The surface this binder covers on precorrin-2 dehydrogenase from Bacteroidota is made mostly of helices and loops, with a short stretch of strand, and it mixes charged, polar and hydrophobic side chains. The binder is a helical miniprotein of 74 residues. Every structure and binding effect described here is a computational prediction, not a measurement.

Target sequence: MEKNYLPIAINIAGEKILIIGGGQSAWSKIQILKRFDAYVEVIALEVCDEIKNSDVPYTVKAYEKVDLKGFLMFYSCTNNPELDAQIARDGRNAGVLVNIHDQPALCQFVSPAIYQDGDIRVAVSSNAKDVYASIRIRNEIKNFLETKTLKE

Starting binder sequence: SNRDYLVSFLRRYRPTVSEEAIASFYALMQESGLADQEIENDDEFERVFRQFIRKRYGLKDDSEFNAFMRRALQ

Computed backbone of the complex, before any changes:
Amino acid sequence: MEKNYLPIAINIAGEKILIIGGGQSAWSKIQILKRFDAYVEVIALEVCDEIKNSDVPYTVKAYEKVDLKGFLMFYSCTNNPELDAQIARDGRNAGVLVNIHDQPALCQFVSPAIYQDGDIRVAVSSNAKDVYASIRIRNEIKNFLETKTLKE
Amino acid sequence: SNRDYLVSFLRRYRPTVSEEAIASFYALMQESGLADQEIENDDEFERVFRQFIRKRYGLKDDSEFNAFMRRALQ
């Protein structure tokens, strides 16, 4: 079945976001989430130095279904397709929003290209079809808005 | 820079990645126009680069992509 992503803004105040996996992909997602003051926790078998040296709480452990309890949403960055499929099923069954790194068929939400200026947040997504186009259009919008600001 | 993002990404597969390997992948990025695209962070680079390489070499999933990268950087 073809994916159809509805653009929305979700309120993360008072919510917990889980990252499953501790590598550079996880770190990259953490950096983006921290721009929005998200509360993030990590579980992973191994945790990269960037995460260890950050203020993000992490637990070194294997994934277990109970780990999803209390989270609004999660990103799985494990690079293990069978584990990713299990985590995706567990998340859906628990009512936790599911993102699996680079596995669009398993995701309930995707990361857009984001431009942020104070309270204004522009999110560009291509219905998960073309990351190139999403980034290019975000940059064009950013450049348009920044040029308008300079003229004012 | 997009070259710095590439270096950081390739080091995930081989920490001692050679300058020759870096130059080879960067040349592919220049050929496709990816070297000139404004990219804001490592996450955007990784997603664009995966899309580029998977499309170019007909790689169907992460397992095939990872195997390709390990072989290319040995």

Each trial is made from, and compared with, the working design, meaning the best variant so far. Mutations are always in the binder.

Trial 1 changes Glu46 to Asp, in helix 3, and predicted binding is much stronger. Glu46 hydrogen bonds to the target's Ser25 and His101, while the shorter Asp gives up Ser25, keeps the His101 bond and also rests against that residue. Elsewhere, binder Arg12 gains a salt bridge to target Asp102, and the backbone of binder Asp43 bonds to target Ser28. The helix may simply seat better in this setting. Asp46 is carried forward.

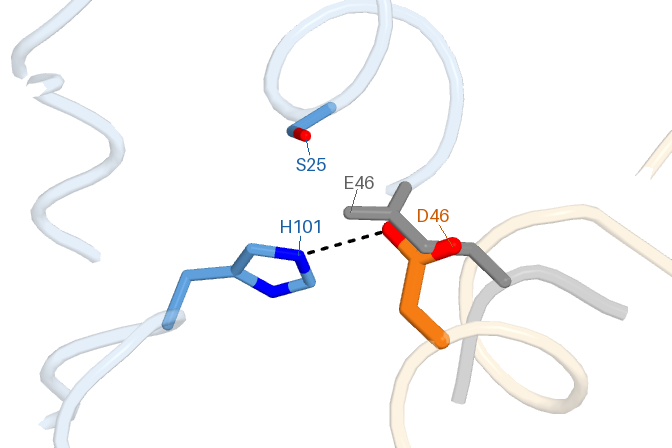
Glu46 to Asp, with the old side chain in gray, the new one in orange, and target Ser25 and His101 in blue. In every panel, a dashed line is a polar contact in that particular model; a bond that most other predictions lack is treated as absent in the text.

Trial 2 combines Gln37 to Leu, Asp42 to Phe and Arg47 to Gln, and is predicted to strengthen binding. In the loop before helix 3, Leu37 trades glutamine's hydrogen bonds to target Tyr132 for packing that extends from Tyr132 and Ile135 to Arg136. In the helix, Phe42 lies against target Gln24, whereas Asp only grazes Ser28. Gln47 leaves arginine's partner, target Ser111, for Val131. Better hydrophobic coverage is a plausible reason, though this trial cannot divide the credit. All three join the working design.

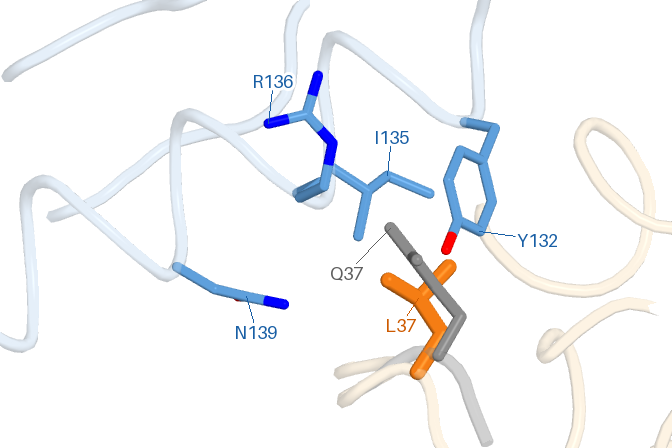
Gln37 to Leu beside target Tyr132, Ile135, Arg136 and Asn139.

Trial 3, Asp62 to Glu in helix 4, leaves predicted binding about the same. Asp62 sits against target Asp102, and the longer Glu only brushes Pro81, Asp102 and Gln103. Either way, a negative charge stays near an acidic target residue, which may be why little changes. The working design keeps Asp62.

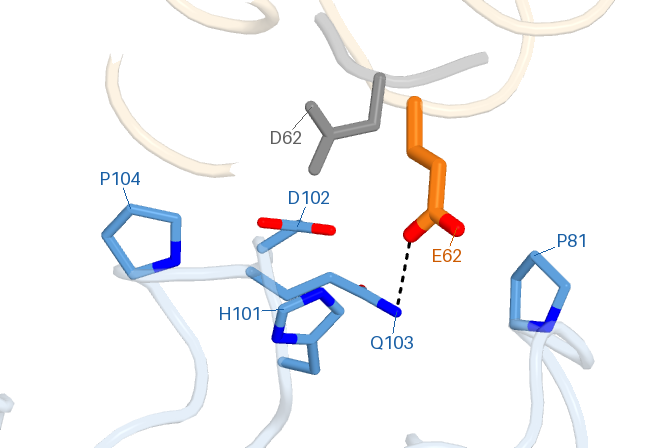
Asp62 to Glu, shown with target Pro81, Asp102 and Gln103.

With Leu37 to Glu, trial 4 is expected to be a weaker binder. Glu hydrogen bonds to target Tyr132 and Asn139 and still touches Arg136, but loses leucine's contact with Ile135. The new bonds probably do not repay the lost hydrophobic packing and the cost of stripping water from a carboxylate. Leu37 stays.

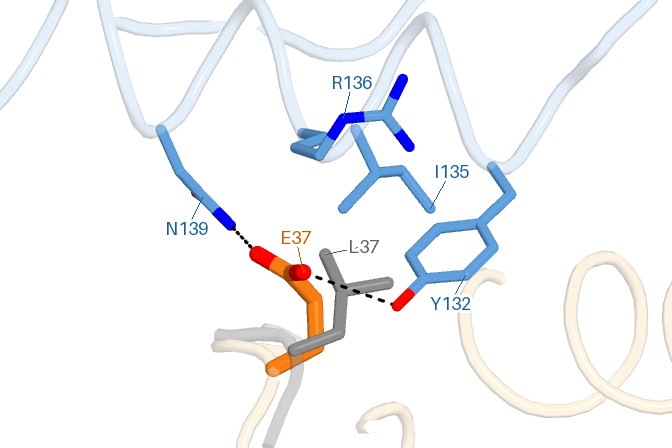
Leu37 to Glu among target Tyr132, Ile135, Arg136 and Asn139.

Trial 5 makes Glu38 to His, Glu40 to Lys and Glu44 to Arg, and the modelled interaction gets much weaker. In the working design, loop residue Glu38 forms a salt bridge with target Lys142, while Glu40 in the same loop and Glu44 in helix 3 both pair with target Arg138. The variant cannot be placed reliably on the target, so its contacts are unknown. Removing the acids and presenting positive charges to a basic patch likely spoils the electrostatic match, but no single mutation can be blamed. The glutamates remain.

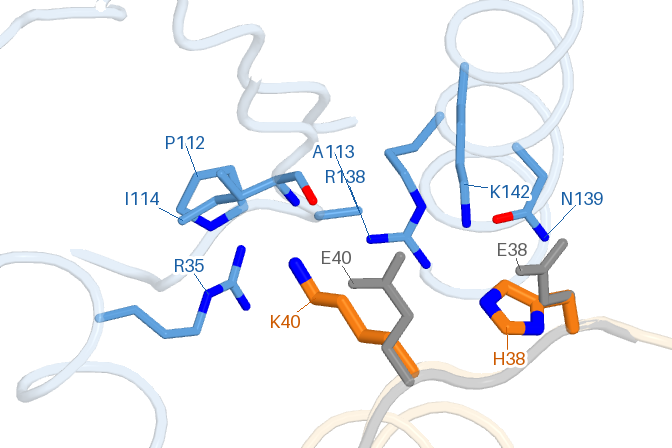
Glu38 to His and Glu40 to Lys, overlaid on the working design's pose near target Arg138, Asn139 and Lys142.

Trial 6, Asp46 to Pro, is expected to reduce affinity. The hydrogen bond to target His101 disappears, proline finds no lasting partner, and binder Arg50 stops packing against target Asp102. Proline also lacks the backbone NH that helices use for hydrogen bonding, so local distortion may add to the loss. It is not kept.

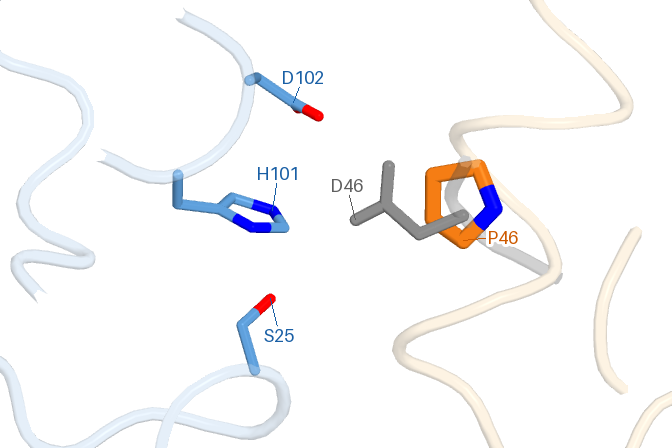
Asp46 to Pro near target Ser25, His101 and Asp102.

Trial 7 changes Asp46 to Glu, and predicted binding is essentially unchanged. Glu keeps the bond to target His101 and regains the one to Ser25. This reverses trial 1 without undoing its large gain, and the contacts do not clearly explain why. The preferred length may depend on neighbors such as binder positions 42 and 47, which now differ. Asp46 stays.

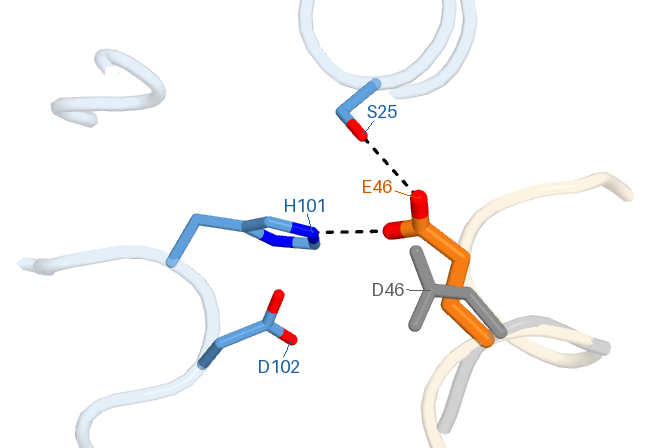
Asp46 to Glu with target Ser25, His101 and Asp102.

Thr16 to Lys, in trial 8, has no clear effect on the modelled interaction. Neither side chain at this loop position makes a consistent contact with the target, so the added charge apparently has nothing to act on. Thr16 is retained.

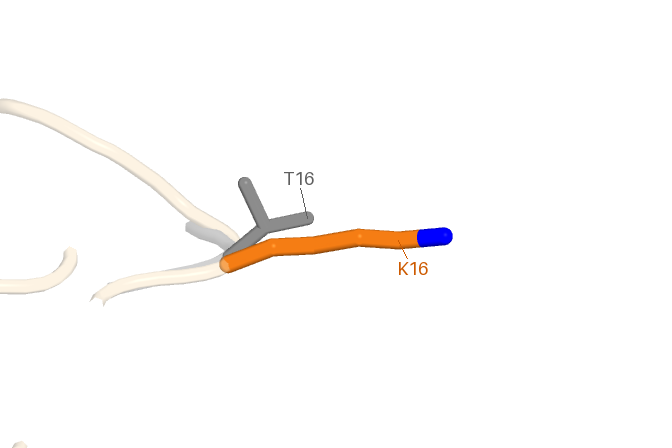
Thr16 to Lys, with no target residue near enough to draw.

Trial 9 brings together Glu20 to Ser, Phe42 to Asp and Asp43 to Glu, and is predicted to weaken binding. Position 20, in helix 2, has no regular target partner in either form. Asp42 loses the ring's packing against target Gln24. Glu43 preserves the salt bridge to target Lys29 and touches Ile32, but gives up both the packing and the backbone hydrogen bond with Ser28. The losses at 42 and 43 are the likelier causes, though they cannot be separated. None is adopted.

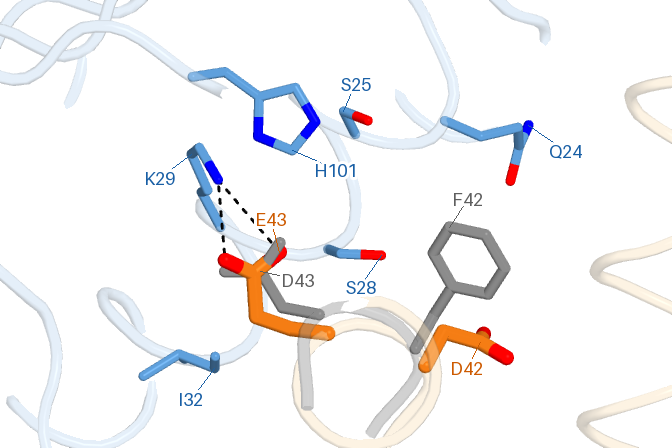
Asp43 to Glu and Phe42 to Asp facing target Gln24, Ser28, Lys29 and Ile32.

In trial 10, with Leu37 to Gln, Phe42 to Ile and Asp62 to Ala, predicted binding is much weaker. Gln37 bonds to the backbone of target Tyr132 but no longer packs against Arg136. Ile42 loses target Gln24 and only skims Ser28, and Ala62 scarcely reaches target Asp102 and Gln103. Thinner packing at several sites could explain the drop, which a new salt bridge from binder Arg54 to target Asp102 does not prevent. The working design is unchanged.

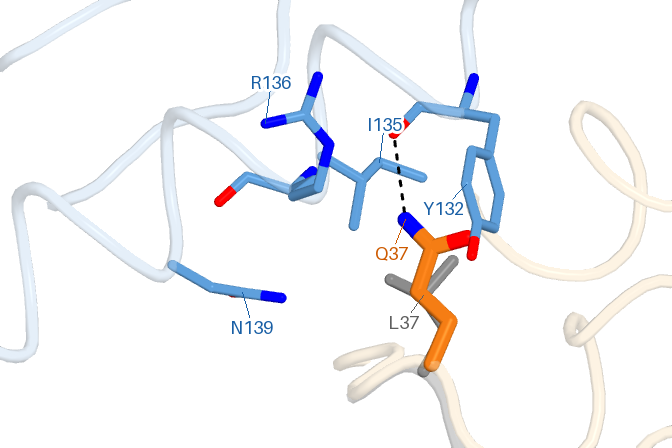
Leu37 to Gln next to target Tyr132, Ile135, Arg136 and Asn139.

Trial 11, Gln47 to Met, is expected to leave affinity about where it is. Both side chains lean on target Val131 from helix 3. They are similar in length, and the contact seems indifferent to whether the end is polar. Gln47 stays.

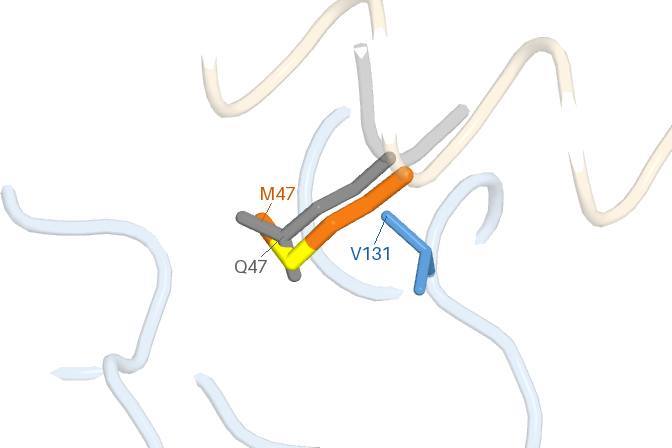
Gln47 to Met beside target Val131.

Trial 12 changes Gln51 to His, further along helix 3, and the modelled interaction gets weaker. Glutamine hydrogen bonds to target Asp130 and the backbone of Val131, whereas histidine keeps only the packing against Val131. A flexible amide can donate and accept hydrogen bonds, and the stiffer ring probably cannot reproduce its geometry here. Gln51 is retained.

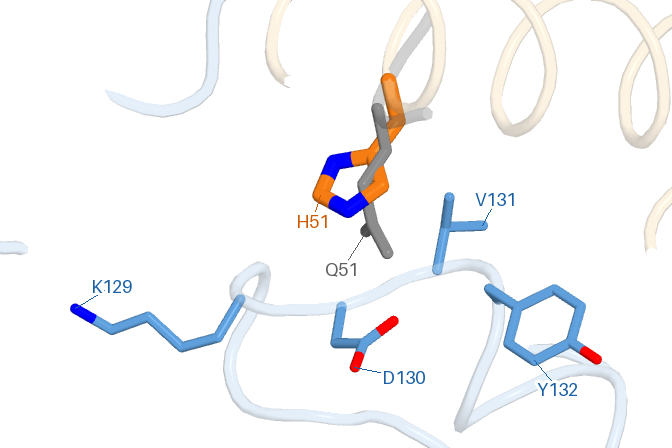
Gln51 to His with target Lys129, Asp130, Val131 and Tyr132.

Trial 13, Asp62 to Ser, is expected to enhance affinity. Where Asp merely lies against target Asp102, the serine hydroxyl hydrogen bonds to it. Replacing a like charge with a neutral donor is a reasonable explanation, and it fits the lack of benefit from Glu. Ala also removes the charge, but its effect is obscured by the other mutations in trial 10. Meanwhile, binder Gln51 exchanges its contacts with target Asp130 for a bond to the backbone of Ala128. Ser62 enters the working design.

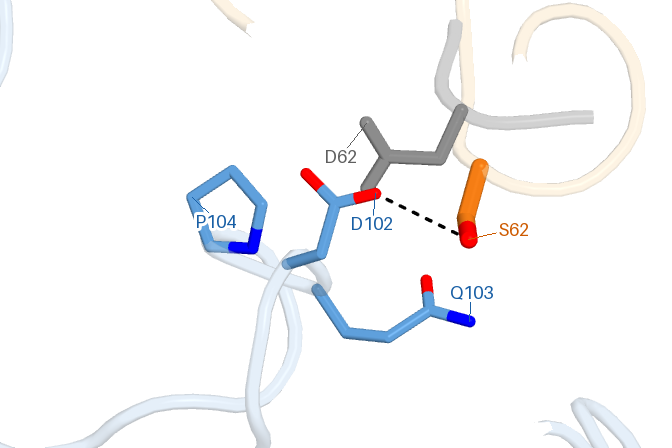
Asp62 to Ser near target Asp102, Gln103 and Pro104.

For trial 14, Leu34 to Val, predicted binding stays about level. Both residues reach target Tyr132 from the loop before helix 3. Binder Gln51 recovers its contacts with target Asp130, while binder Val48 loses target Val131 and Ile135, and such shifts may roughly cancel. Leu34 stays.

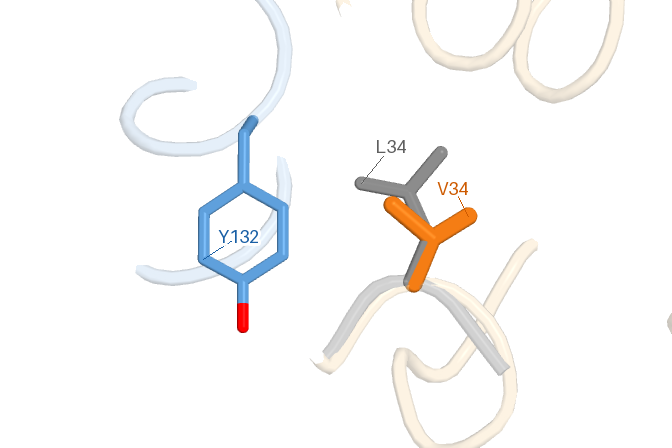
Leu34 to Val beside target Tyr132.

Trial 15 changes Ser32 to Ala in helix 2, with no appreciable change in expected affinity. Each small side chain makes only glancing contact with target Tyr132, so the hydroxyl appears to contribute little. The mutation is not carried forward.

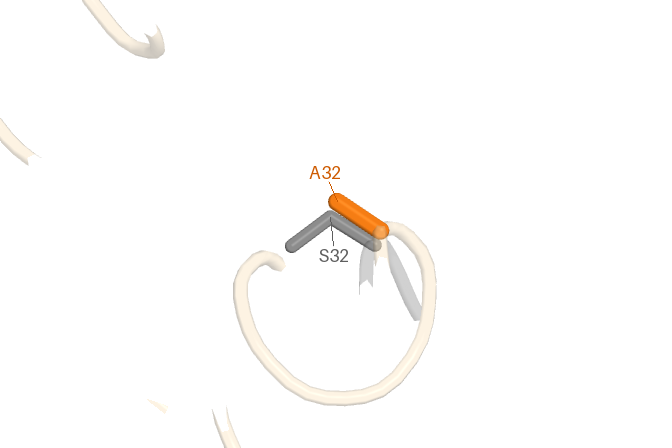
Ser32 to Ala, with no target residue close enough to be shown.

Trial 16, Leu34 to Tyr, is predicted to bind about as well as the working design. The ring rests on target Tyr132, as leucine does. Binder Ile39 picks up target Ile135, while binder Val48 loses Tyr132 and Ile135. Taken with the Val result, this suggests that position 34 tolerates a range of sizes. Leu34 is kept.

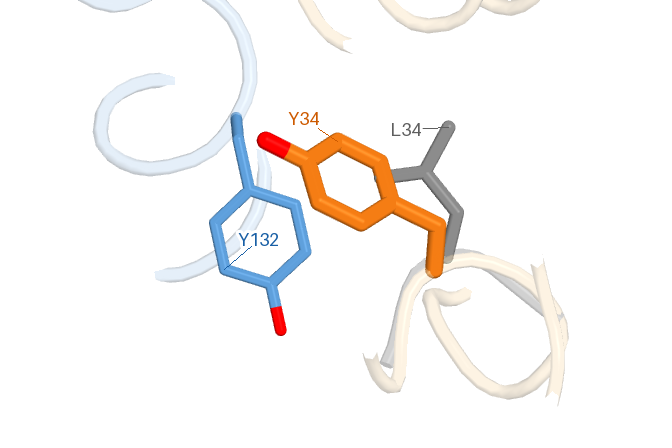
Leu34 to Tyr next to target Tyr132.

In trial 17, Arg14 to Asp, the modelled interaction is much the same. Neither residue engages the target consistently from this loop, which is probably why a charge reversal is tolerated. Binder Gln51 loses its bond to the backbone of target Ala128 at no evident cost. Arg14 stays.

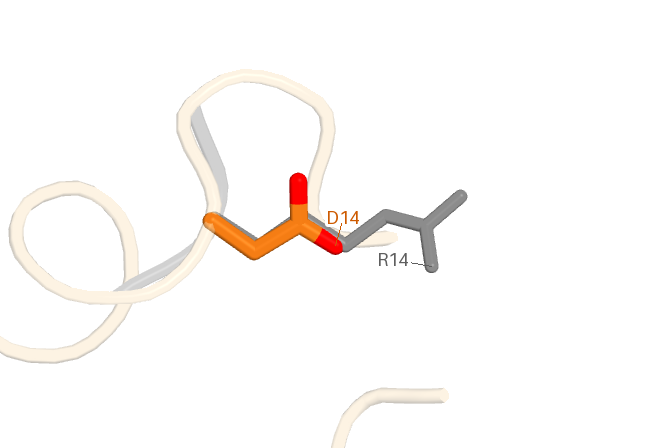
Arg14 to Asp, with no target residue within drawing range.

Trial 18 combines Glu40 to Tyr, Asn41 to Tyr and Gln51 to Gly, and predicted binding is weaker. Tyr40 lies against target Arg138 and Lys142 but cannot form glutamate's salt bridge. Tyr41 extends asparagine's contact with target Ile32 to Gln31 and Arg35, hydrogen bonding to the latter. Gly51 loses the bonds to the backbone of target Ala128, Lys129 and Val131, and glycine also tends to destabilize helices. The added aromatic packing apparently does not make up for these losses, though the individual effects are unresolved. None of the mutations is kept.

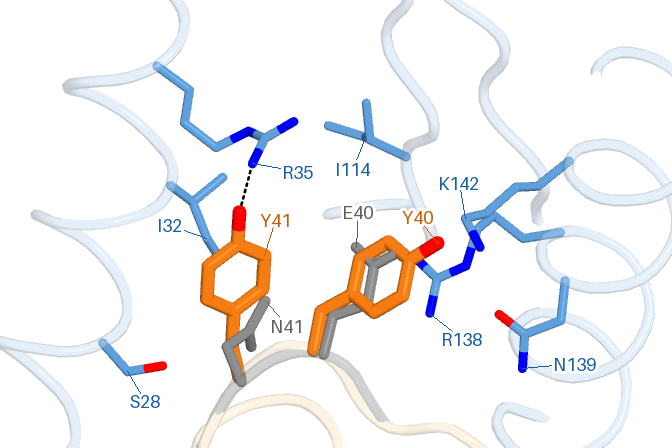
Glu40 to Tyr and Asn41 to Tyr with target Ile32, Arg35, Arg138 and Lys142.

The best design overall is the one from trial 13, carrying Gln37 to Leu, Asp42 to Phe, Glu46 to Asp, Arg47 to Gln and Asp62 to Ser. It is expected to be a much stronger binder than the starting design, and its interface is modelled with confidence.

Final binder sequence: SNRDYLVSFLRRYRPTVSEEAIASFYALMQESGLADLEIENFDEFDQVFRQFIRKRYGLKDSSEFNAFMRRALQ

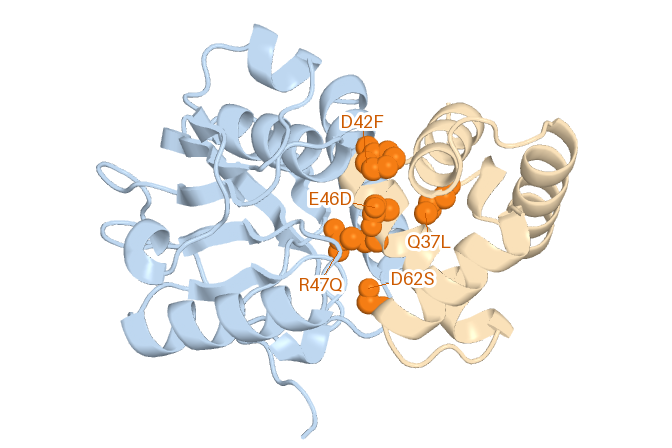
The final complex, with the target in pale blue, the binder in pale orange, and side chains that differ from the start as orange spheres.

The predictions favor an interface carried by binder helix 3 and the loop before it. They favor acids at binder positions 38, 40 and 44, facing target Arg138 and Lys142, with Asp43 paired to target Lys29. The target patch of Val131, Tyr132 and Ile135 suits hydrophobic partners: Leu is preferred to Glu at binder position 37, and binder Leu34 and Val48 lie alongside. Phe at position 42 also appears favorable, although it is only ever changed together with other residues.

On the polar side, the predictions favor an acid at binder position 46 for target His101, Gln at 51 for the target backbone around Val131, and a small neutral donor such as Ser at 62 for target Asp102, which binder Arg50 and Arg54 also engage. Binder positions 14, 16, 32, 34 and 47 tolerate the single substitutions tried. The things to avoid, on these predictions, are positive charges facing the basic patch, an acid at 37 or 62, proline at 46, and replacements at 51 that give up its hydrogen bonds to the target backbone.